# A nanobody against a thiol:disulfide interchange protein

The target is a thiol:disulfide interchange protein from Betaproteobacteria, from a family that exchanges disulfide bonds through a CXXC motif. The binder, a 124-residue nanobody, faces a site made mostly of loops around that motif.

Target sequence: MKRIWLTLMFAASLASAVHADDAAVRATLQKVFPGKPVQDIQKTPVSGVVEAAVAGQVFYVTEDGRFILGGPLFDVAADRNLTDARLDKLNAIPFDSLNLDWSITLVKGNGERRIAIFEDPDCPYCKALEETLRSVDNLTIHVFLYPIDQLHPQAAAKSRAVWCAPDRATAWEEIMHNGTVPAGPADCATPIADIAALAARHRINGTPTTILSDGSRLVGALPRAKLEQALQKAAARSPMNSQPKNKVGK

Starting nanobody: EVQLVESGGGVVQPGGSLRLSCAASGRGFDVLASYWYRQAAGIERELIASISSGGSTNYADSVKGRFTISRDNSENTMYLQMNSLRAEDTGLYYCVKEVIRKTPDNLPFEQVHWGQGTLVTVSS

Co-folded model of the target and the binder:
Amino acid sequence: MKRIWLTLMFAASLASAVHADDAAVRATLQKVFPGKPVQDIQKTPVSGVVEAAVAGQVFYVTEDGRFILGGPLFDVAADRNLTDARLDKLNAIPFDSLNLDWSITLVKGNGERRIAIFEDPDCPYCKALEETLRSVDNLTIHVFLYPIDQLHPQAAAKSRAVWCAPDRATAWEEIMHNGTVPAGPADCATPIADIAALAARHRINGTPTTILSDGSRLVGALPRAKLEQALQKAAARSPMNSQPKNKVGK
Amino acid sequence: EVQLVESGGGVVQPGGSLRLSCAASGRGFDVLASYWYRQAAGIERELIASISSGGSTNYADSVKGRFTISRDNSENTMYLQMNSLRAEDTGLYYCVKEVIRKTPDNLPFEQVHWGQGTLVTVSS
Repeated sequence: MKRIWLTLMFAASLASAVHADDAAVRATLQKVFPGKPVQDIQKTPVSGVVEAAVAGQVFYVTEDGRFILGGPLFDVAADRNLTDARLDKLNAIPFDSLNLDWSITLVKGNGERRIAIFEDPDCPYCKALEETLRSVDNLTIHVFLYPIDQLHPQAAAKSRAVWCAPDRATAWEEIMHNGTVPAGPADCATPIADIAALAARHRINGTPTTILSDGSRLVGALPRAKLEQALQKAAARSPMNSQPKNKVGK
Repeated sequence: EVQLVESGGGVVQPGGSLRLSCAASGRGFDVLASYWYRQAAGIERELIASISSGGSTNYADSVKGRFTISRDNSENTMYLQMNSLRAEDTGLYYCVKEVIRKTPDNLPFEQVHWGQGTLVTVSS
């Protein structure tokens, strides 16, 4: 008869105190913001203070969950607003998350630089941006029809008429530059409700809103210089673009 | 950031009255128009009343003569006075505002803001 020896193994605790302590912070923010997910709890350079995201906003909370710190966090030595940097990442929209089948595509020149724009056809600042875009070349524009019906009571009907037109790009340019509403049926299936849901998921609630290929977003009627600067910055940072160098006329 | 908070909802008998309030908070915006919407269970949101920045009002036929939209610009507050309430007025009532804002770079844009709603129940 062979006796079996029982070997006692002691397992060492591998728990990381940092991630195990997130529960206090989450509980506090869930109490203050009931029904809203608490996301992205991370350390900050300030010992004992973490950051968290709730509904697209950044909050600073002590690790024990007792205090919420109001206002931005500046790194004085780095001369850097850490809150702004965090908000930029938090609210970035991956360009590939946009369903381009819901867009009207306009190609200018070589089309190598890409933007998406959420626009209301009766928004005067959208019309101003569209006028600026006439002077910008080498750009692919994806227009997402985003009417604000209450402010512009005809905007939804105009958006449907443009979408249902045989040539959406021409119809869009005509309505934005000349005020010409397409004739013909406007009762086709449209992506307007789907666009509104996409906008809500990304907290887009204003027009015009421009999304760059690096996922950054810009709000408002961009002057040409700001748009060109943003396009240059996005091209330098875009993970999708391994393009050959193009000669740009100076 | 603009935030809208509704209040004044509750349970009321048919024929009764309620007054809803909508307080707006935040800075750096101009209001173009304000609205009350309602949503009954299983039905799409219905625009019931509007007031422009110039004070012009409009009402859905279903509430005309019974509901009055008003505002107090000194308190940044909008109201909906609801009289002669009926069972079909039961629903979640939303405050909605359309505004112009500017970016820190002084770039103008238009926004729509919705409150979270206040519940009105008309029942015996």

Residues are numbered sequentially along each chain, not by an antibody scheme. All structures and binding outcomes here are computer predictions, not measurements. Each candidate is made from, and compared with, the current lead, meaning the best design so far.

## CDR3 across the site

The starting nanobody makes most of its contacts through CDR3, its third antigen-binding loop. Following E98D+P108Q in this loop, it is predicted to bind the target more weakly. In the current lead, binder E98 hydrogen-bonds to the backbone of target Q150 and L151, while binder P108 rests against target Y125 and shares a backbone hydrogen bond with target A221.

The candidate cannot be placed reliably, so its new contacts are unknown. Aspartate may be too short to reach, or glutamine may fit poorly, but paired mutations do not reveal which matters.

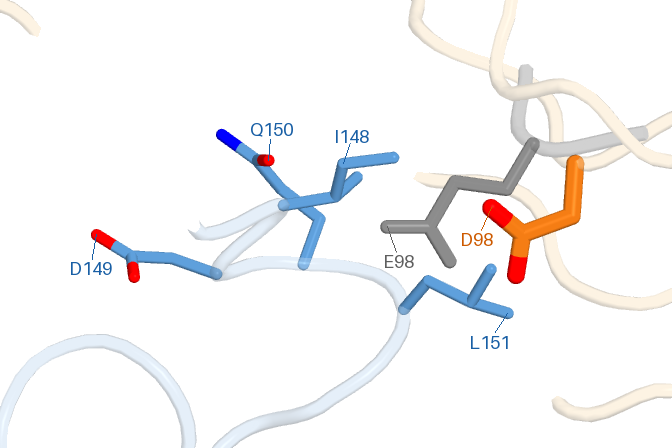
E98D overlaid on the earlier pose near target I148, D149, Q150 and L151, with the old side chain gray, the new one orange and target residues blue. Dashes in these pictures mark polar contacts in a single prediction; some don't hold up in repeat predictions, and the text doesn't count them.

With V112N on the binder, predicted affinity decreases relative to the current lead. Binder V112 contacts target I148 and pairs its backbone with that of target N205. No dependable pose emerges for the candidate, but a polar amide is plausibly a poor partner for a hydrophobic isoleucine.

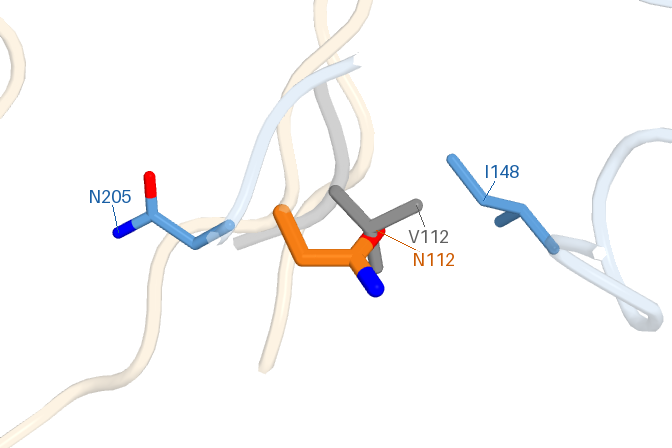
V112N beside target I148 and N205.

I'd call I100L+E110M a loser for predicted binding. Binder I100 leans on target Y125. Binder E110 lies against target C123, Y125 and L151, with a hydrogen bond to H152 and a backbone bond to T207. The candidate's placement is uncertain. Methionine would probably give up the bond to histidine, although leucine's different branching could also contribute. The starting design remains the current lead.

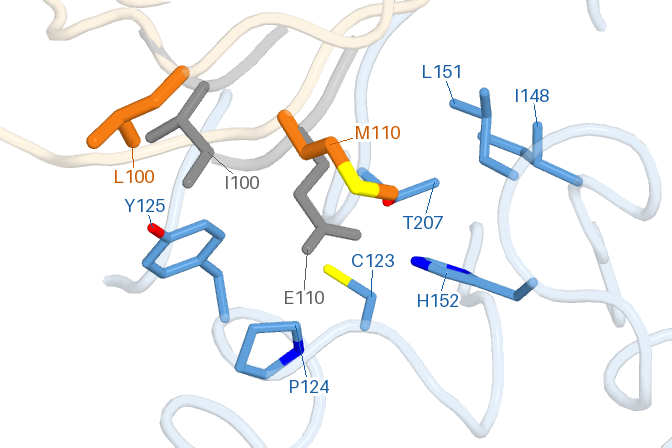
I100L+E110M among target residues including C123, Y125, L151 and H152.

## Binder position 108, opposite target Y125 and A221

From what the model says, P108G likely enhances binding. Glycine surrenders proline's contact with target Y125 but keeps the backbone bond to target A221. Nearby, binder K102 now meets target Y125, and binder N106 hydrogen-bonds to the backbone of target V219. Binder D105 trades its salt bridge with target K226 for simple contact, and binder Q111 loses its packing against target N205.

Glycine allows backbone angles that proline forbids, so the loop may settle into a better overall fit. This candidate becomes the current lead.

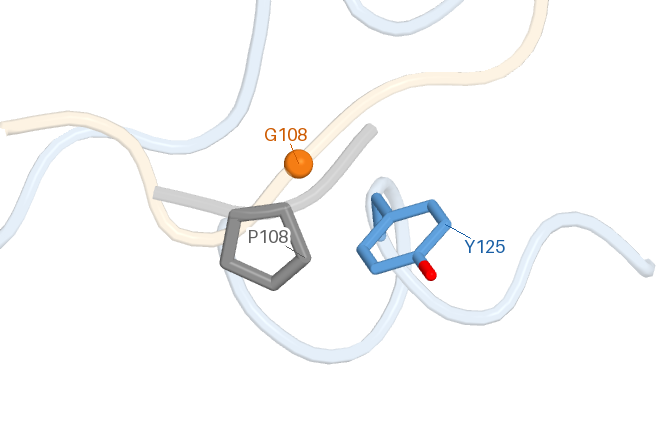
P108G next to target Y125.

Swapping in G108D is expected to leave the nanobody a far weaker binder. Whether the backbone bond to target A221 survives is unknown, because the model finds no trustworthy arrangement. Aspartate may restrict the loop while placing a charge awkwardly near target Y125.

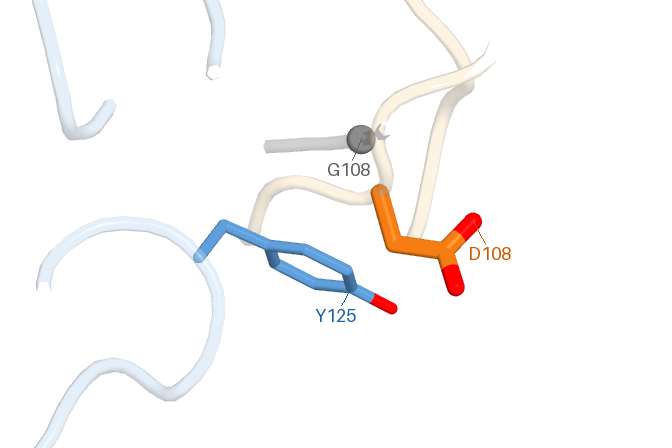
G108D overlaid on the earlier pose beside target Y125.

Following G108V, the nanobody is predicted to bind far more weakly. Again, no reliable pose shows what becomes of the bond to target A221. Valine is uncharged, which suggests that bulk or backbone restriction is enough to cause trouble here. The current lead keeps G108.

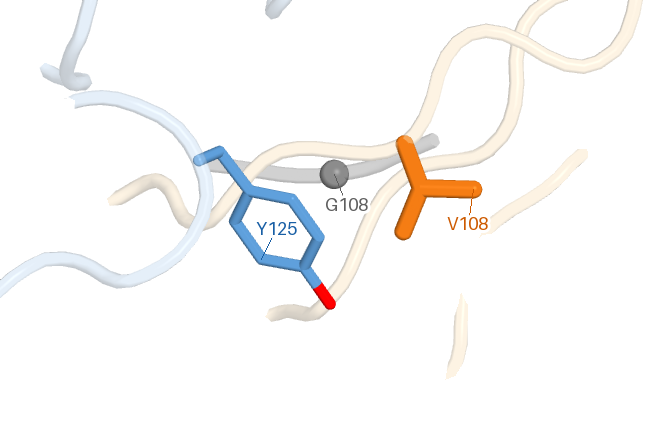
G108V beside target Y125.

## The middle of CDR3 and the target's loops

With F109H+E110P on the binder, computed affinity falls far below that of the current lead. There, binder F109 covers target V219 and G220, and binder E110 bonds to target H152 and T207. The candidate has no convincing placement. Proline lacks both a carboxylate and a backbone NH, so it could disrupt either bond, while histidine adds polarity beside target V219. Their effects cannot be separated.

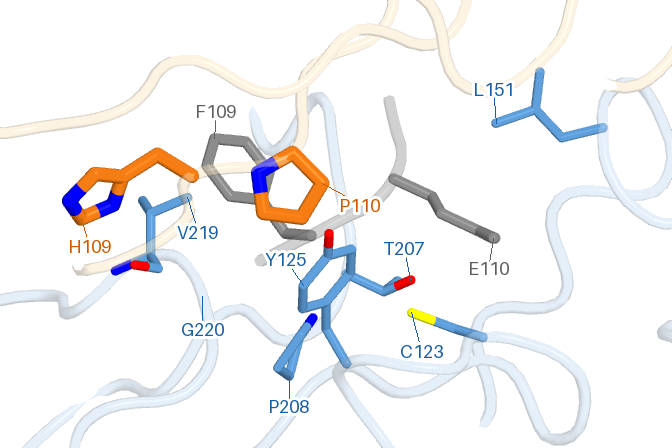
F109H+E110P near target C123, Y125, T207, V219 and G220.

I'd call F109Y+Q111R a heavy loser for modelled binding. Tyrosine retains phenylalanine's contacts with target V219 and G220. Arginine, however, loses glutamine's hydrogen bond to target N205 and only grazes N205 and G206, and the nanobody shifts on the target. Both replacements are larger, and either might push the loop out of position.

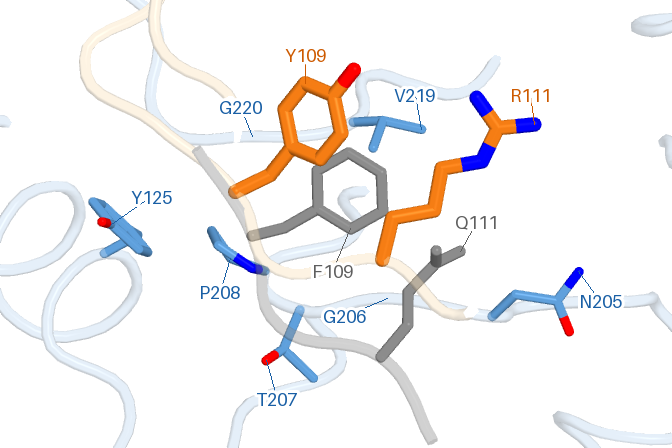
F109Y+Q111R near target N205, G206, V219 and G220.

From what the model says, G108P+V112I likely diminishes binding a great deal. Binder I112 keeps the backbone pairing with target N205 and adds further contact with it. Proline regains target Y125 but loses the bond to target A221 as the pose moves.

The salt bridge from binder D105 to target K226 returns, and binder L107 reaches target L222 and K226. Meanwhile, binder K102 leaves target Y125, and binder N106 lets go of target V219 and G220. Undoing the arrangement seen with glycine is a plausible cause, though isoleucine may share the blame.

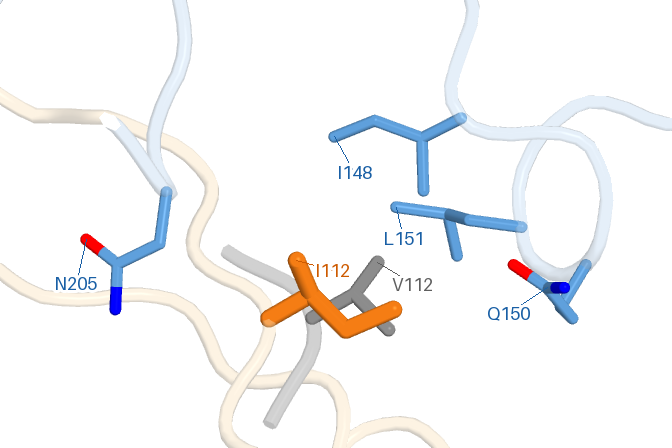
V112I among target I148, Q150, L151 and N205.

Swapping in L107I is predicted to leave the nanobody a weaker binder. Isoleucine preserves leucine's backbone bond and packing with target A221 and adds contact with target P223, while binder D105 recovers its salt bridge to target K226. These apparent gains do not explain the decline.

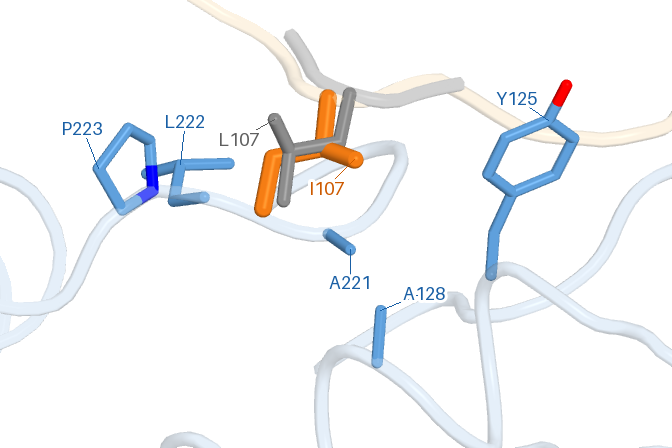
L107I near target Y125, A128, A221, L222 and P223.

Following K102V+E110H, the nanobody is expected to bind far more weakly. Valine maintains lysine's contact with target Y125. Histidine holds the backbone bond to target T207 and touches target Y125 and L151, but lacks glutamate's contact with C123 and hydrogen bond to H152. Elsewhere, binder D105 forms its salt bridge and binder Q111 settles against target N205, while binder E98 slips off target Q150.

Losing the carboxylate beside target H152 seems the likeliest cost, although E110H is not tested alone. The current lead still carries only P108G.

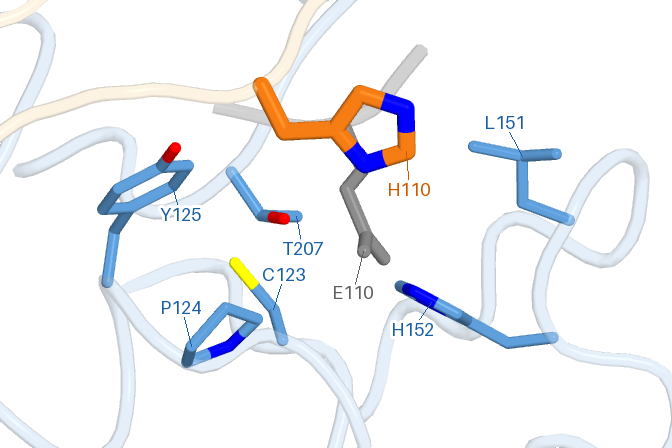
E110H among target C123, P124, Y125, L151, H152 and T207.

With F109V on the binder, predicted affinity increases relative to the current lead. Valine keeps the contacts with target V219 and G220 and also meets target G206 and T207. A smaller side chain can touch more of a surface if it lets the backbone approach closely, which may be what happens here. F109V is carried forward alongside P108G.

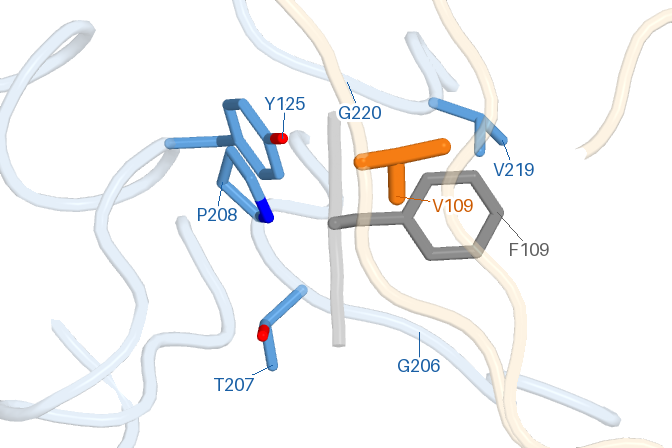
F109V near target G206, T207, P208, V219 and G220.

I'd call G108S a loser for predicted binding, by a wide margin. Serine retains the bond to target A221 and touches target Y125, while binder T103 and L107 gain contact with target V219 and L222, respectively. But binder K102 again leaves target Y125, and binder N106 loses target V219 and G220. Even a small side chain appears to disturb the neighboring loop.

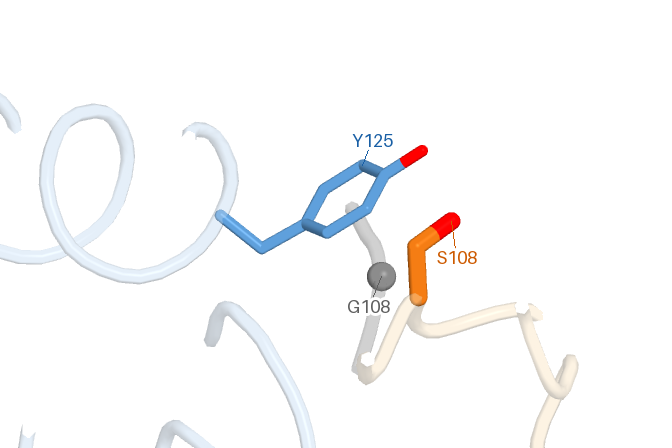
G108S next to target Y125.

## The base of CDR3 and neighboring CDR1

From what the model says, H113N likely diminishes binding. Both histidine and asparagine merely brush target N205, so the effect looks indirect. Binder L32 loses contact with target L151, binder E98 loses its hydrogen bond to that residue's backbone, and binder V112 parts from target I148. Histidine may help position these neighbors, and it stays in the current lead.

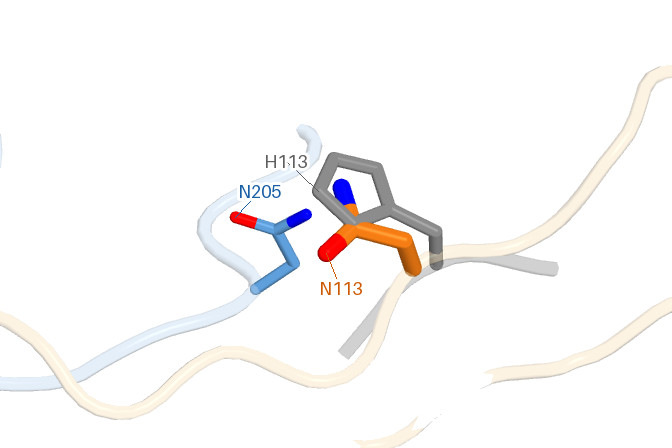
H113N beside target N205.

Swapping in Y35H+E98V is predicted to make the nanobody a stronger binder. Binder Y35, in CDR1, hardly reaches target Q150, whereas histidine sits against it and hydrogen-bonds to its backbone. Valine gives up glutamate's bond to the backbone of target L151 but still contacts Q150 and L151. Binder V112 also gains contact with target Q150.

The pair may divide the work, with histidine supplying a polar bond and valine a nonpolar surface that avoids burying a charge. Neither earns the credit alone, and both enter the current lead.

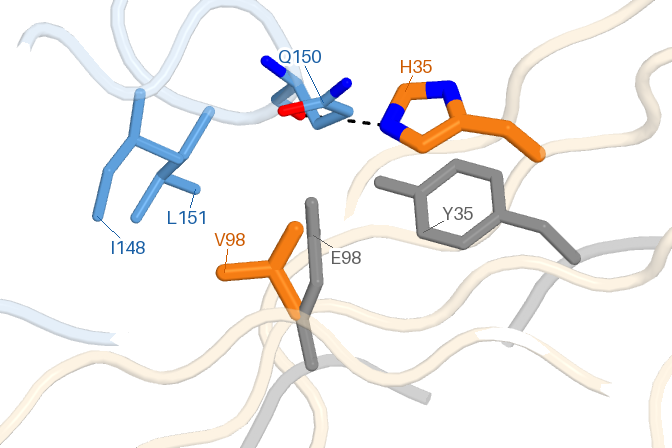
Y35H+E98V near target I148, Q150 and L151.

## The loop beside target Y125

With G108V on this version of the binder, computed affinity decreases relative to the current lead. Valine keeps the bond to target A221 and contacts target Y125. Binder T103 gains target V219, and binder L107 gains target G220 and L222. In exchange, binder K102 loses target Y125, binder D105 loses target K226, and binder N106 loses its bond to target V219. The resemblance to serine suggests that a side chain here costs more elsewhere than it gains locally.

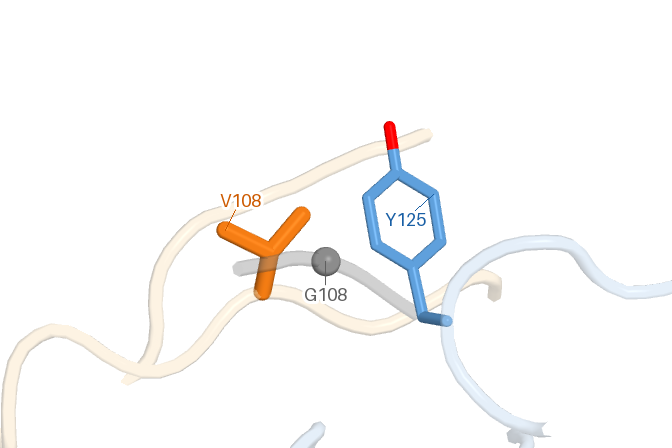
G108V alongside target Y125.

## The whole interface

The best design in the series carries Y35H+E98V+P108G+F109V. It is predicted to bind far better than the start, and its interface is modelled with confidence.

Final nanobody: EVQLVESGGGVVQPGGSLRLSCAASGRGFDVLASHWYRQAAGIERELIASISSGGSTNYADSVKGRFTISRDNSENTMYLQMNSLRAEDTGLYYCVKVVIRKTPDNLGVEQVHWGQGTLVTVSS

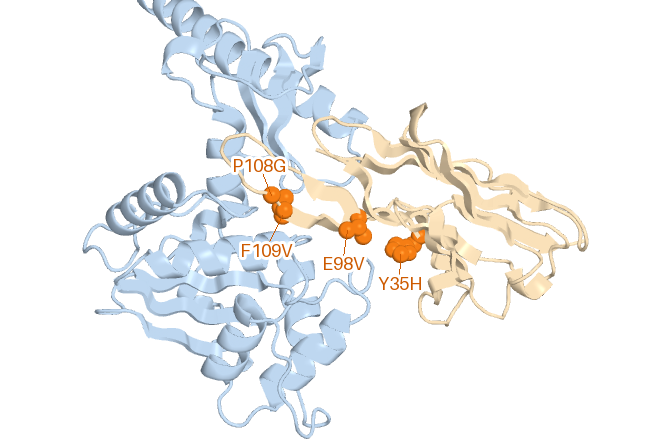
The final complex, with the target pale blue, the binder pale orange and side chains that differ from the start as orange spheres.

The predictions favor a CDR3 that lies close enough to pair backbones with the target: binder L107 and G108 with target A221, binder E110 with target T207, and binder V112 with target N205. Glycine is preferred at 108, apparently because it lets binder K102 reach target Y125 and binder N106 reach target V219. Compact, hydrophobic valine suits 109, and binder H35 with V98 suits the surface formed by target Q150 and L151.

Binder E110 and Q111 look worth keeping as hydrogen-bond partners for target H152 and N205, though that evidence comes only from paired mutations. The predictions disfavor adding a side chain at binder position 108, isoleucine at 107, and asparagine at 112 or 113. Against this target, an extra local contact seems worthwhile only if the rest of the loop keeps its fit.